# Substitutions in a minibinder for a gamma-glutamyl cyclotransferase

Our target was gamma-L-glutamyl-butirosin B gamma-glutamyl cyclotransferase, from Planctomycetaceae.

This was the target's sequence: MFMNKRLPLFVFGTLRRGEVNHHYLAGRYERMIPATLAEYAVVDELMIDRVPGEKVSGELYFLRTDIYDDTMRHCDDLEEIPPGEIKGEWYERREVVVDTAEGEVTAWAYVAPD

And this was our starting minibinder: LEELIERYYRIVSNPDAPIESLIRAFVFIPARLERESGGRVSPAEIERLRSLGARAVAAYKRGDDDEVKRLRREFMRALARAR

Predicted starting complex, target first:
Amino acid sequence: MFMNKRLPLFVFGTLRRGEVNHHYLAGRYERMIPATLAEYAVVDELMIDRVPGEKVSGELYFLRTDIYDDTMRHCDDLEEIPPGEIKGEWYERREVVVDTAEGEVTAWAYVAPD
Amino acid sequence: LEELIERYYRIVSNPDAPIESLIRAFVFIPARLERESGGRVSPAEIERLRSLGARAVAAYKRGDDDEVKRLRREFMRALARAR
Repeated sequence: MFMNKRLPLFVFGTLRRGEVNHHYLAGRYERMIPATLAEYAVVDELMIDRVPGEKVSGELYFLRTDIYDDTMRHCDDLEEIPPGEIKGEWYERREVVVDTAEGEVTAWAYVAPD
Repeated sequence: LEELIERYYRIVSNPDAPIESLIRAFVFIPARLERESGGRVSPAEIERLRSLGARAVAAYKRGDDDEVKRLRREFMRALARAR
């Protein structure tokens, strides 16, 4: 409901092109551009969390509009976020601002919970 | 502490969990125990768990599911020792 903003998705890890889980996104996006998330760092190998002065390189995916909700549900399932929730056992899905060659973009990202 | 370790043991031992869920548990549980145990899990036990997690991630990235399952058993034993 309120959680259905159709933002692009920033990914830094296993969902990226060439990584083991990219198949969750393959064929489901209209374009992808490189992006950087400032004031975060990779922690605990698979997590990103707020770390002042650090940055995380990743990819920003503009998902196909016709299957947006389905694609996001699949990604939430991968990250173990229950239907209708923004937090799971390990991650929170959070609105973040990423830097791209086209400017700043508001995106969803899976990050350490506050 | 015993409730926390029991919860993590349940997560890691779940036969129906997708492999991605298992990998996350291997990676995140050591950090959670280090932060949450108040020092009651020794640094050596934490490092053992972290080492198993790193090996599991490497195996997962190369598609070696048999190795991940073997490391699962080692991880479960290490959790049991940590309580």

Every structure and binding outcome here was predicted by computation, and none was measured.

## Y to M at position 8, F to V at position 28, R to Y at position 35

The first mutant changed three binder residues. Y8 had grazed the target's E89 and W90, F28 had rested against its D44, L46, M47, W90 and Y91, and R35 had formed a salt bridge with its D44.

When these substitutions were applied, binding was predicted to weaken, so the starting design stayed. The mutant could not be placed reliably on the target. Trading a broad aromatic ring for a small valine was a plausible cause, but so was giving up the salt bridge.

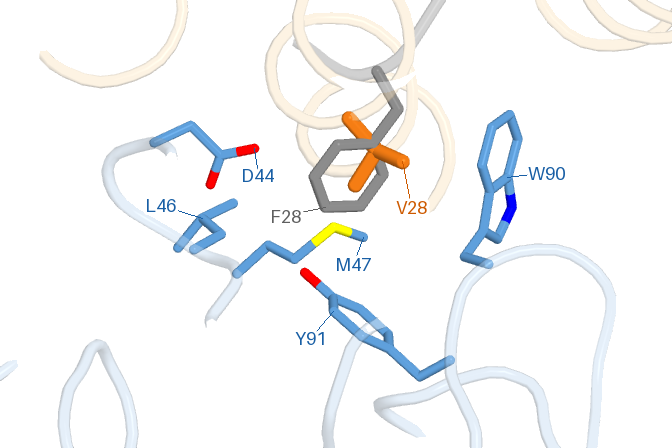
F to V at position 28 among target D44, L46, M47, W90 and Y91, with the old side chain gray, the new one orange and the target's residues blue. Here and below, any dashes link polar atoms that lie close in one sampled model; the text counts only contacts that most of the models share.

## E to Q at position 20

The binder's E20 lay against target L78, and glutamine offered a similar shape without the charge.

Once modeled, this substitution appeared to leave binding essentially unaffected, and it was set aside. Q20 met the same leucine, which suggested that this contact did not need a charge.

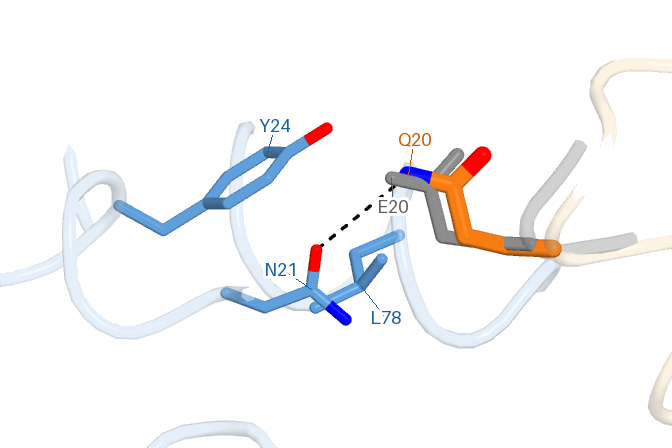
E to Q at position 20, with target N21, Y24 and L78.

## Y to M at position 8

Here only the binder's Y8 changed, the residue that brushed target E89 and W90.

Against the target, this mutant was predicted to perform on par with the best design so far, and it was not kept. Methionine brushed the same residues. That pointed to position 28, position 35 or both as the source of the first mutant's trouble.

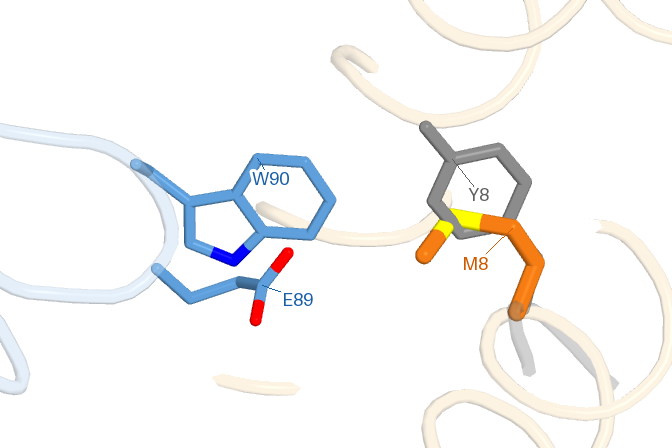
Y to M at position 8, near target E89 and W90.

## R to N at position 24, F to L at position 28, R to M at position 32

All three sat on the binder's second helix. R24 had hydrogen-bonded to the backbone of target L78, formed salt bridges with its E79 and E80, and leaned on its W90 and Y91. F28 had covered the patch around target L46 and W90. R32 had held target E89 by a salt bridge and a backbone hydrogen bond while touching W90.

For this mutant, predicted binding deteriorated sharply, and it was dropped. No dependable pose emerged. Removing positive charges opposite acidic residues probably hurt, although that could not be separated from losing the ring.

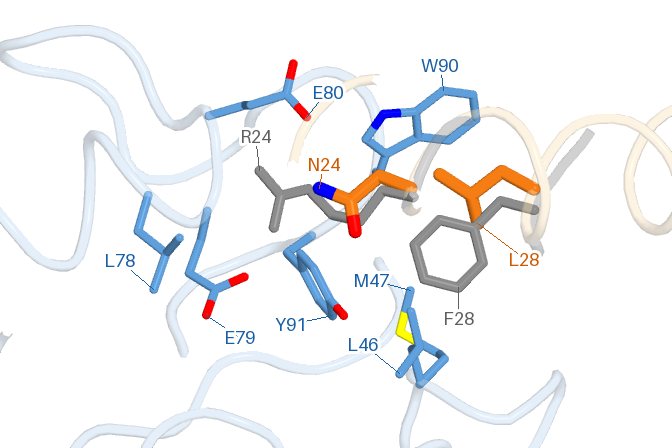
R to N at position 24 and F to L at position 28, laid onto the earlier design's pose, with target L46, M47, L78, E79, E80, W90 and Y91.

## R to K at position 24

This mutant put another positive residue in place of R24, the partner of target E79 and E80.

With lysine in place, binding was expected to strengthen, and this became the best design so far. K24 kept the hydrogen bond to target L78, the salt bridge to E80 and the packing against W90 and Y91, but let go of E79. Perhaps its smaller charged tip fitted more easily, though the contacts alone did not explain the gain.

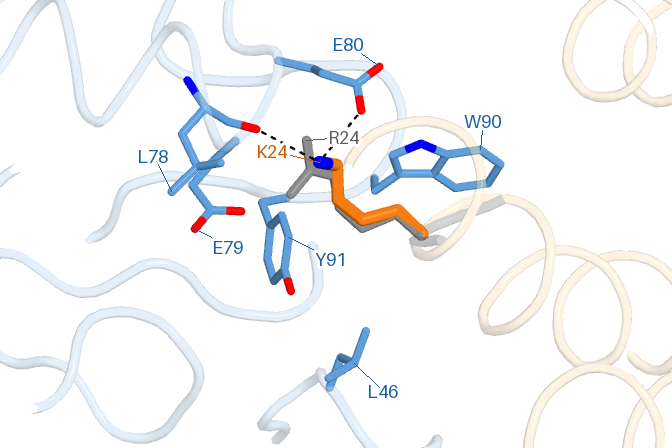
R to K at position 24, with target L78, E79, E80, W90 and Y91.

## A to R at position 31

The binder's small A31, which only just reached target D44, became a long, positive arginine.

In the model, the substitution appeared to impair binding, so alanine stayed. Yet R31 formed salt bridges with target D44 and D49, and binder V57 picked up target E45. Those bridges may not have repaid the cost of confining a large side chain and stripping away its water.

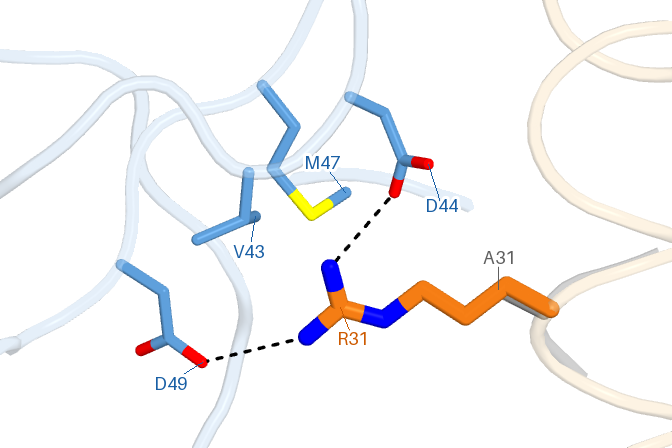
A to R at position 31, with target V43, D44, M47 and D49.

## R to E at position 73

This substitution reversed the charge of R73, on the binder's fourth helix, which had no lasting contact with the target.

The mutant's predicted performance was level with the best design so far, and it was left behind. E73 also stayed clear of the target, probably explaining why its charge mattered little. Binder V57 again met target E45, without evident benefit.

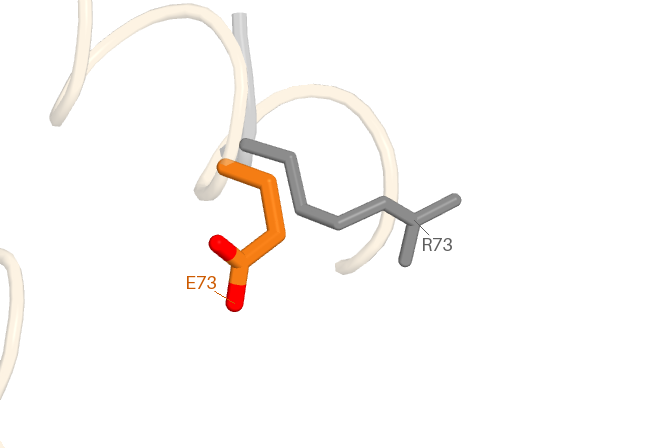
R to E at position 73, with no target residue close enough to draw.

## E to Q at position 20, F to L at position 26

Glutamine returned in place of E20, the neighbor of target L78, alongside a change to binder F26, which made no steady contact with the target.

For this pair, computed binding improved greatly, and both substitutions were carried forward. Q20 still touched target L78, and L26 remained off the interface. Elsewhere, binder V57 settled against target E45 and L46, while binder K24 and V27 lost packing against target E80 and D44, respectively.

Since Q20 had been neutral earlier, L26 was the likelier contributor, perhaps by adjusting how the helices sat together. But L26 was never tried alone, and the earlier glutamine test predated K24.

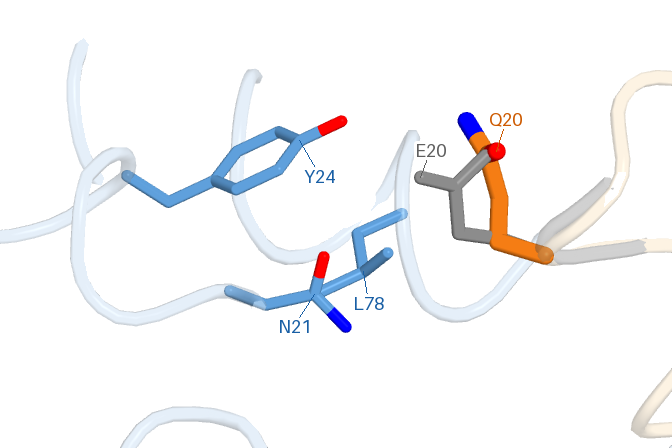
E to Q at position 20 in the double mutant, with target N21, Y24 and L78.

## I to A at position 23, A to R at position 54, Y to W at position 60

The binder's I23 had skimmed target L46. On the third helix, A54 had skimmed target E45, while Y60 had touched target V20 and hydrogen-bonded to N21.

When all three were applied, binding was predicted to strengthen, giving a new best design so far. A23 made no steady contact, R54 lay along target E45, and W60 covered target T14 and V20 without the old hydrogen bond. Binder Q20 loosened from target L78, and K24 lost its packing against target E79 and its salt bridge to E80. Broader packing by the third helix may have outweighed those losses, but no single substitution could take the credit.

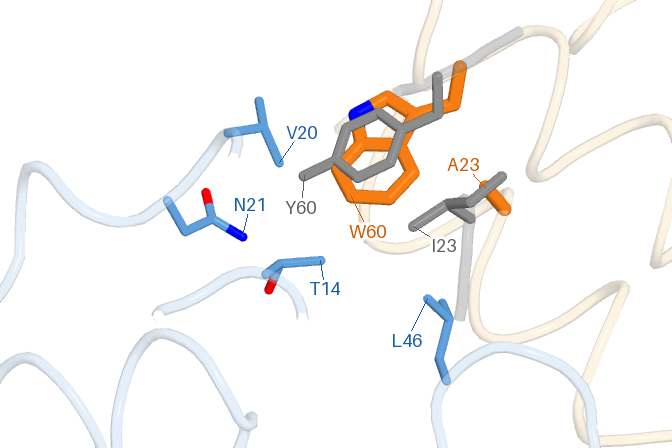
Y to W at position 60 and I to A at position 23, with target T14, V20, N21 and L46.

## I to L at position 29

The binder's I29, which pressed against target W90, was exchanged for its isomer.

As modeled, this appeared to impair binding severely, and isoleucine was retained. The mutant had no trustworthy placement on the target. With size and hydrophobicity nearly unchanged, the position of the branch probably mattered, either against the target's tryptophan or within the binder.

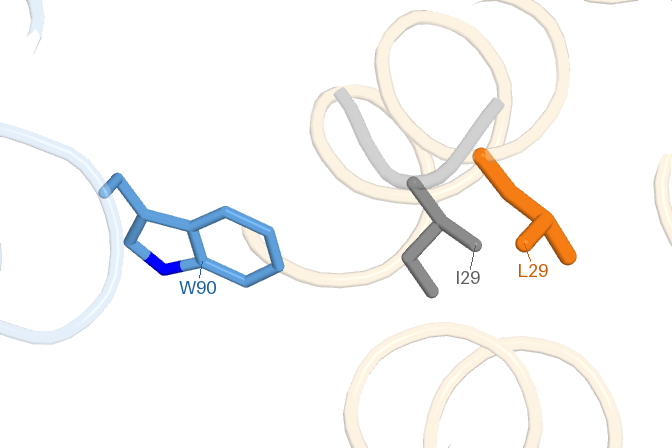
I to L at position 29, beside target W90.

## R to T at position 54

Next, binder R54, lying along target E45, became a short, uncharged threonine.

Against the target, this mutant was expected to do about as well as the best design so far, and arginine stayed. T54 both touched and hydrogen-bonded to target E45, and binder I11 reached target E89. A positive charge therefore seemed optional here.

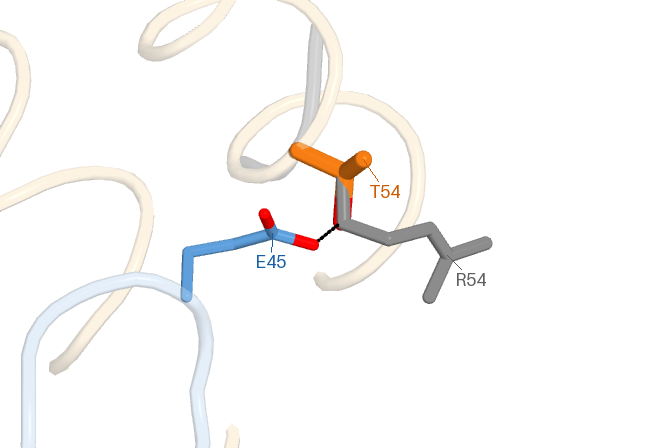
R to T at position 54, beside target E45.

## A to V at position 25

The binder's A25 also sat against target W90, and valine added bulk at that spot.

For this mutant, predicted binding deteriorated, and it was discarded. V25 touched the same tryptophan and gained no new partner. The space may have suited a methyl group better, and valine is also less comfortable in a helix than alanine.

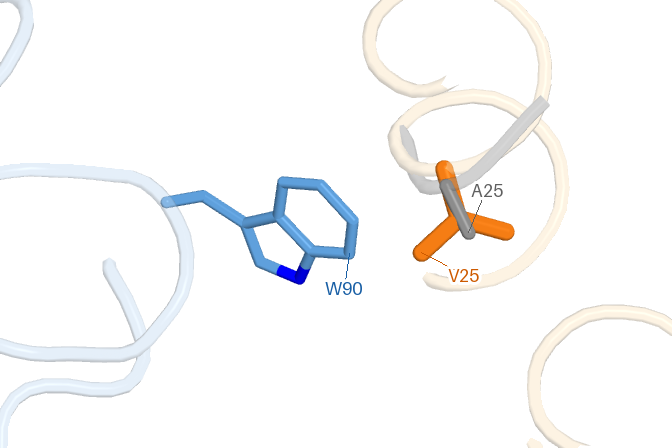
A to V at position 25, beside target W90.

## K to I at position 24, V to Y at position 27, F to M at position 28

By now, binder K24 hydrogen-bonded to the backbone of target L78 and formed a salt bridge with E79. V27 touched target E45 and L46, and F28 still filled its broad patch.

With these substitutions, binding was expected to weaken drastically, and none was kept. No reliable pose was found. Isoleucine could not supply lysine's polar interactions, but crowding by tyrosine or the loss of the phenylalanine ring could also have contributed.

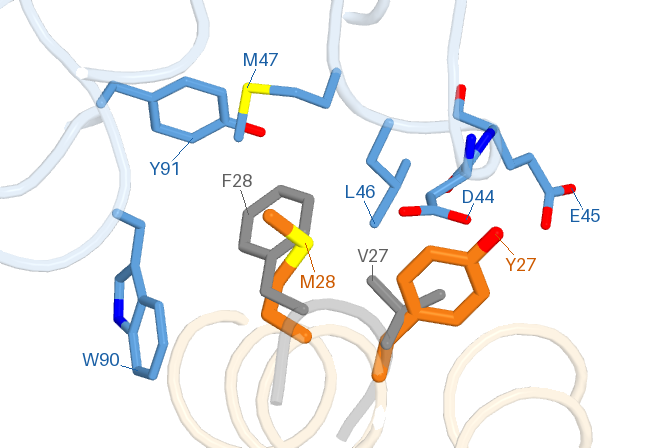
F to M at position 28 and V to Y at position 27, with target D44, E45, L46, M47, W90 and Y91.

## W to F at position 60

A smaller aromatic residue replaced binder W60, which spanned target T14 and V20.

The modeled substitution appeared to leave binding much as it was, and tryptophan remained. F60 touched only target V20, suggesting that the reach to T14 was dispensable.

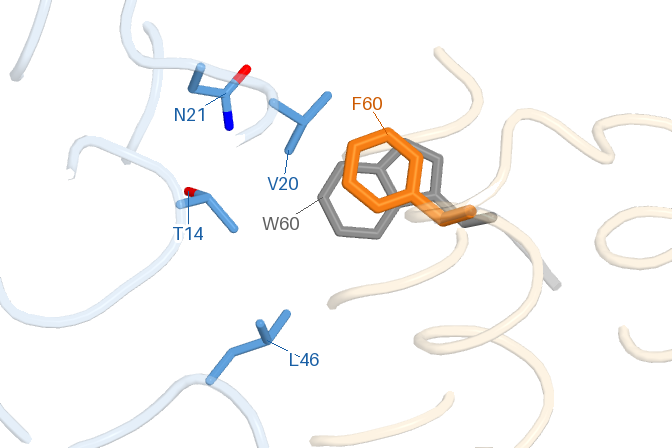
W to F at position 60, with target T14, V20, N21 and L46.

## A to Y at position 31

Binder A31, still in glancing contact with target D44, this time became tyrosine.

This mutant was predicted to perform far worse than the best design so far, and it was rejected. Y31 reached target V43 and D49, hydrogen-bonding to the latter, and binder Y8 and I11 gained contacts around target W90. However, F28 lost target D44, and R32 lost its salt bridge to target E89. As with arginine, bulk here seemed costly, in this case perhaps by shifting the binder away from established contacts.

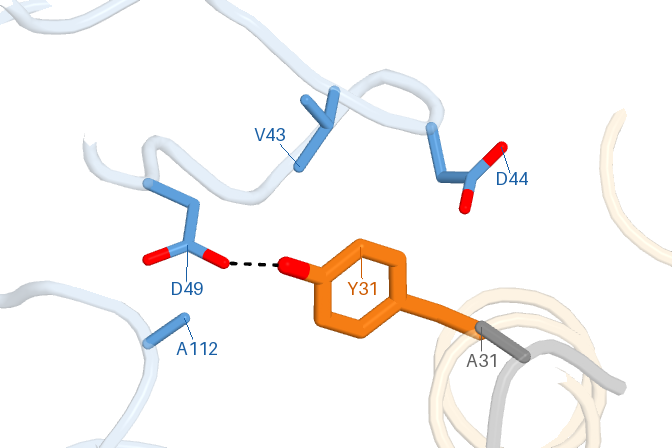
A to Y at position 31, with target V43, D44, D49 and A112.

## V to I at position 27

The binder's V27, resting on target E45 and L46, grew by one carbon.

For this mutant, computed binding persisted roughly unchanged, so valine stayed. I27 kept both partners and added target D44. There seemed to be room for a slightly larger side chain, but little reward for filling it.

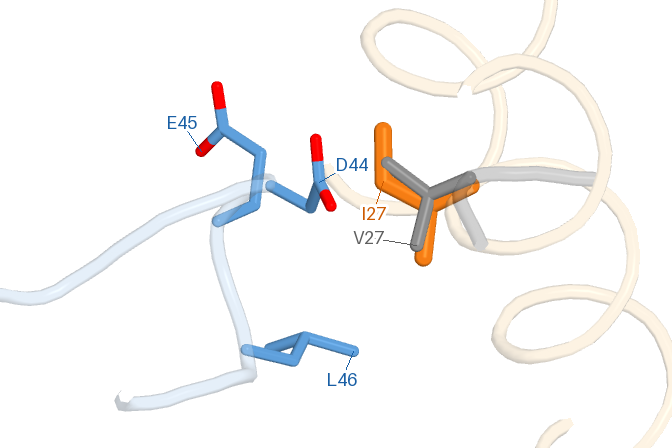
V to I at position 27, with target D44, E45 and L46.

## Q to H at position 20, F to M at position 28

Binder Q20 now only grazed target N21 and L78, whereas F28 lay against target D44, L46, M47, W90 and Y91.

When both were replaced, binding was predicted to weaken greatly, and the pair was dropped. H20 packed against target L78, and M28 kept all the ring's partners except D44. Binder K24 even gained target E80, W90 and Y91. A flexible methionine was probably a poor stand-in for a flat ring, although histidine could not be cleared of blame.

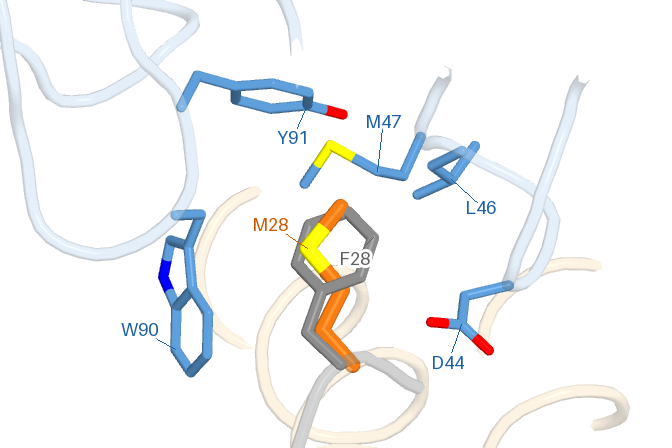
F to M at position 28, with target D44, L46, M47, W90 and Y91.

## Q to Y at position 20

Here binder Q20, with its light touch on target N21 and L78, was changed alone.

In the model, tyrosine appeared to enhance binding, and it was kept. Y20 lay against target L78 and E79 and hydrogen-bonded to E79, while binder K24 regained its salt bridge to target E80 and its contact with W90. A ring with a hydroxyl probably suited this spot, where a leucine adjoined an acid.

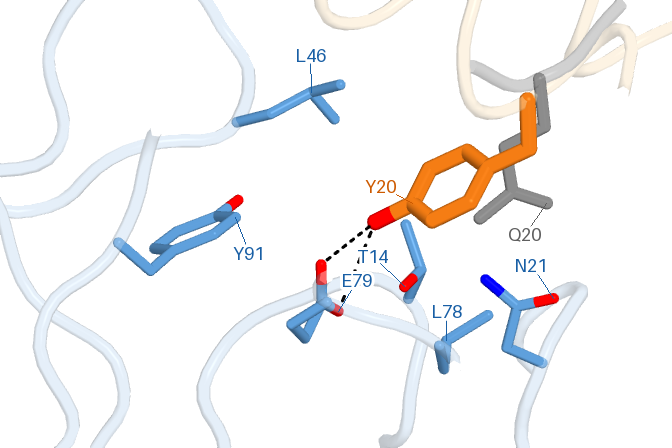
Q to Y at position 20, with target T14, N21, L46, L78, E79 and Y91.

## The final design and what the target favored

That last mutant was the best overall, with predicted binding far better than at the start. It carried Y20, A23, K24, L26, R54 and W60.

This was its sequence: LEELIERYYRIVSNPDAPIYSLAKALVFIPARLERESGGRVSPAEIERLRSLGRRAVAAWKRGDDDEVKRLRREFMRALARAR

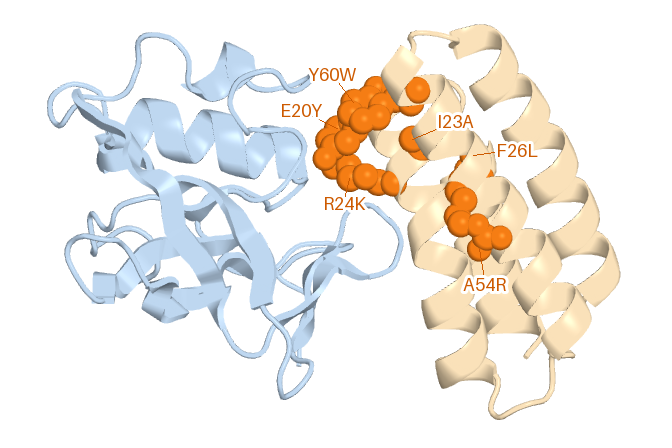
The whole final complex, with the target pale blue, the binder pale orange and the side chains that differ from the start as orange spheres.

The predictions favored a binder whose second helix covered the target's hydrophobic L46, M47, W90 and Y91 and offered positive charges to the nearby acids. At its center was F28, with small A25 and branched I29 against target W90. Lysine was preferred to arginine at position 24, facing target E79 and E80, while R32 paired with target E89 and Y20 combined packing with a hydrogen bond. Away from the interface, L26 belonged to the pair with the largest predicted gain.

Other binder positions seemed more forgiving: valine or isoleucine served at 27, arginine or threonine at 54, and tryptophan or phenylalanine at 60. V57 added packing from the third helix.

The predictions argued against bulk at binder positions 25 and 31, and against leucine at 29. Every mutant that removed F28, or the positive charge at 24 or 32, also fared worse, though always with other substitutions present. Above all, the models favored preserving the fit around target L46 and W90 over simply adding contacts.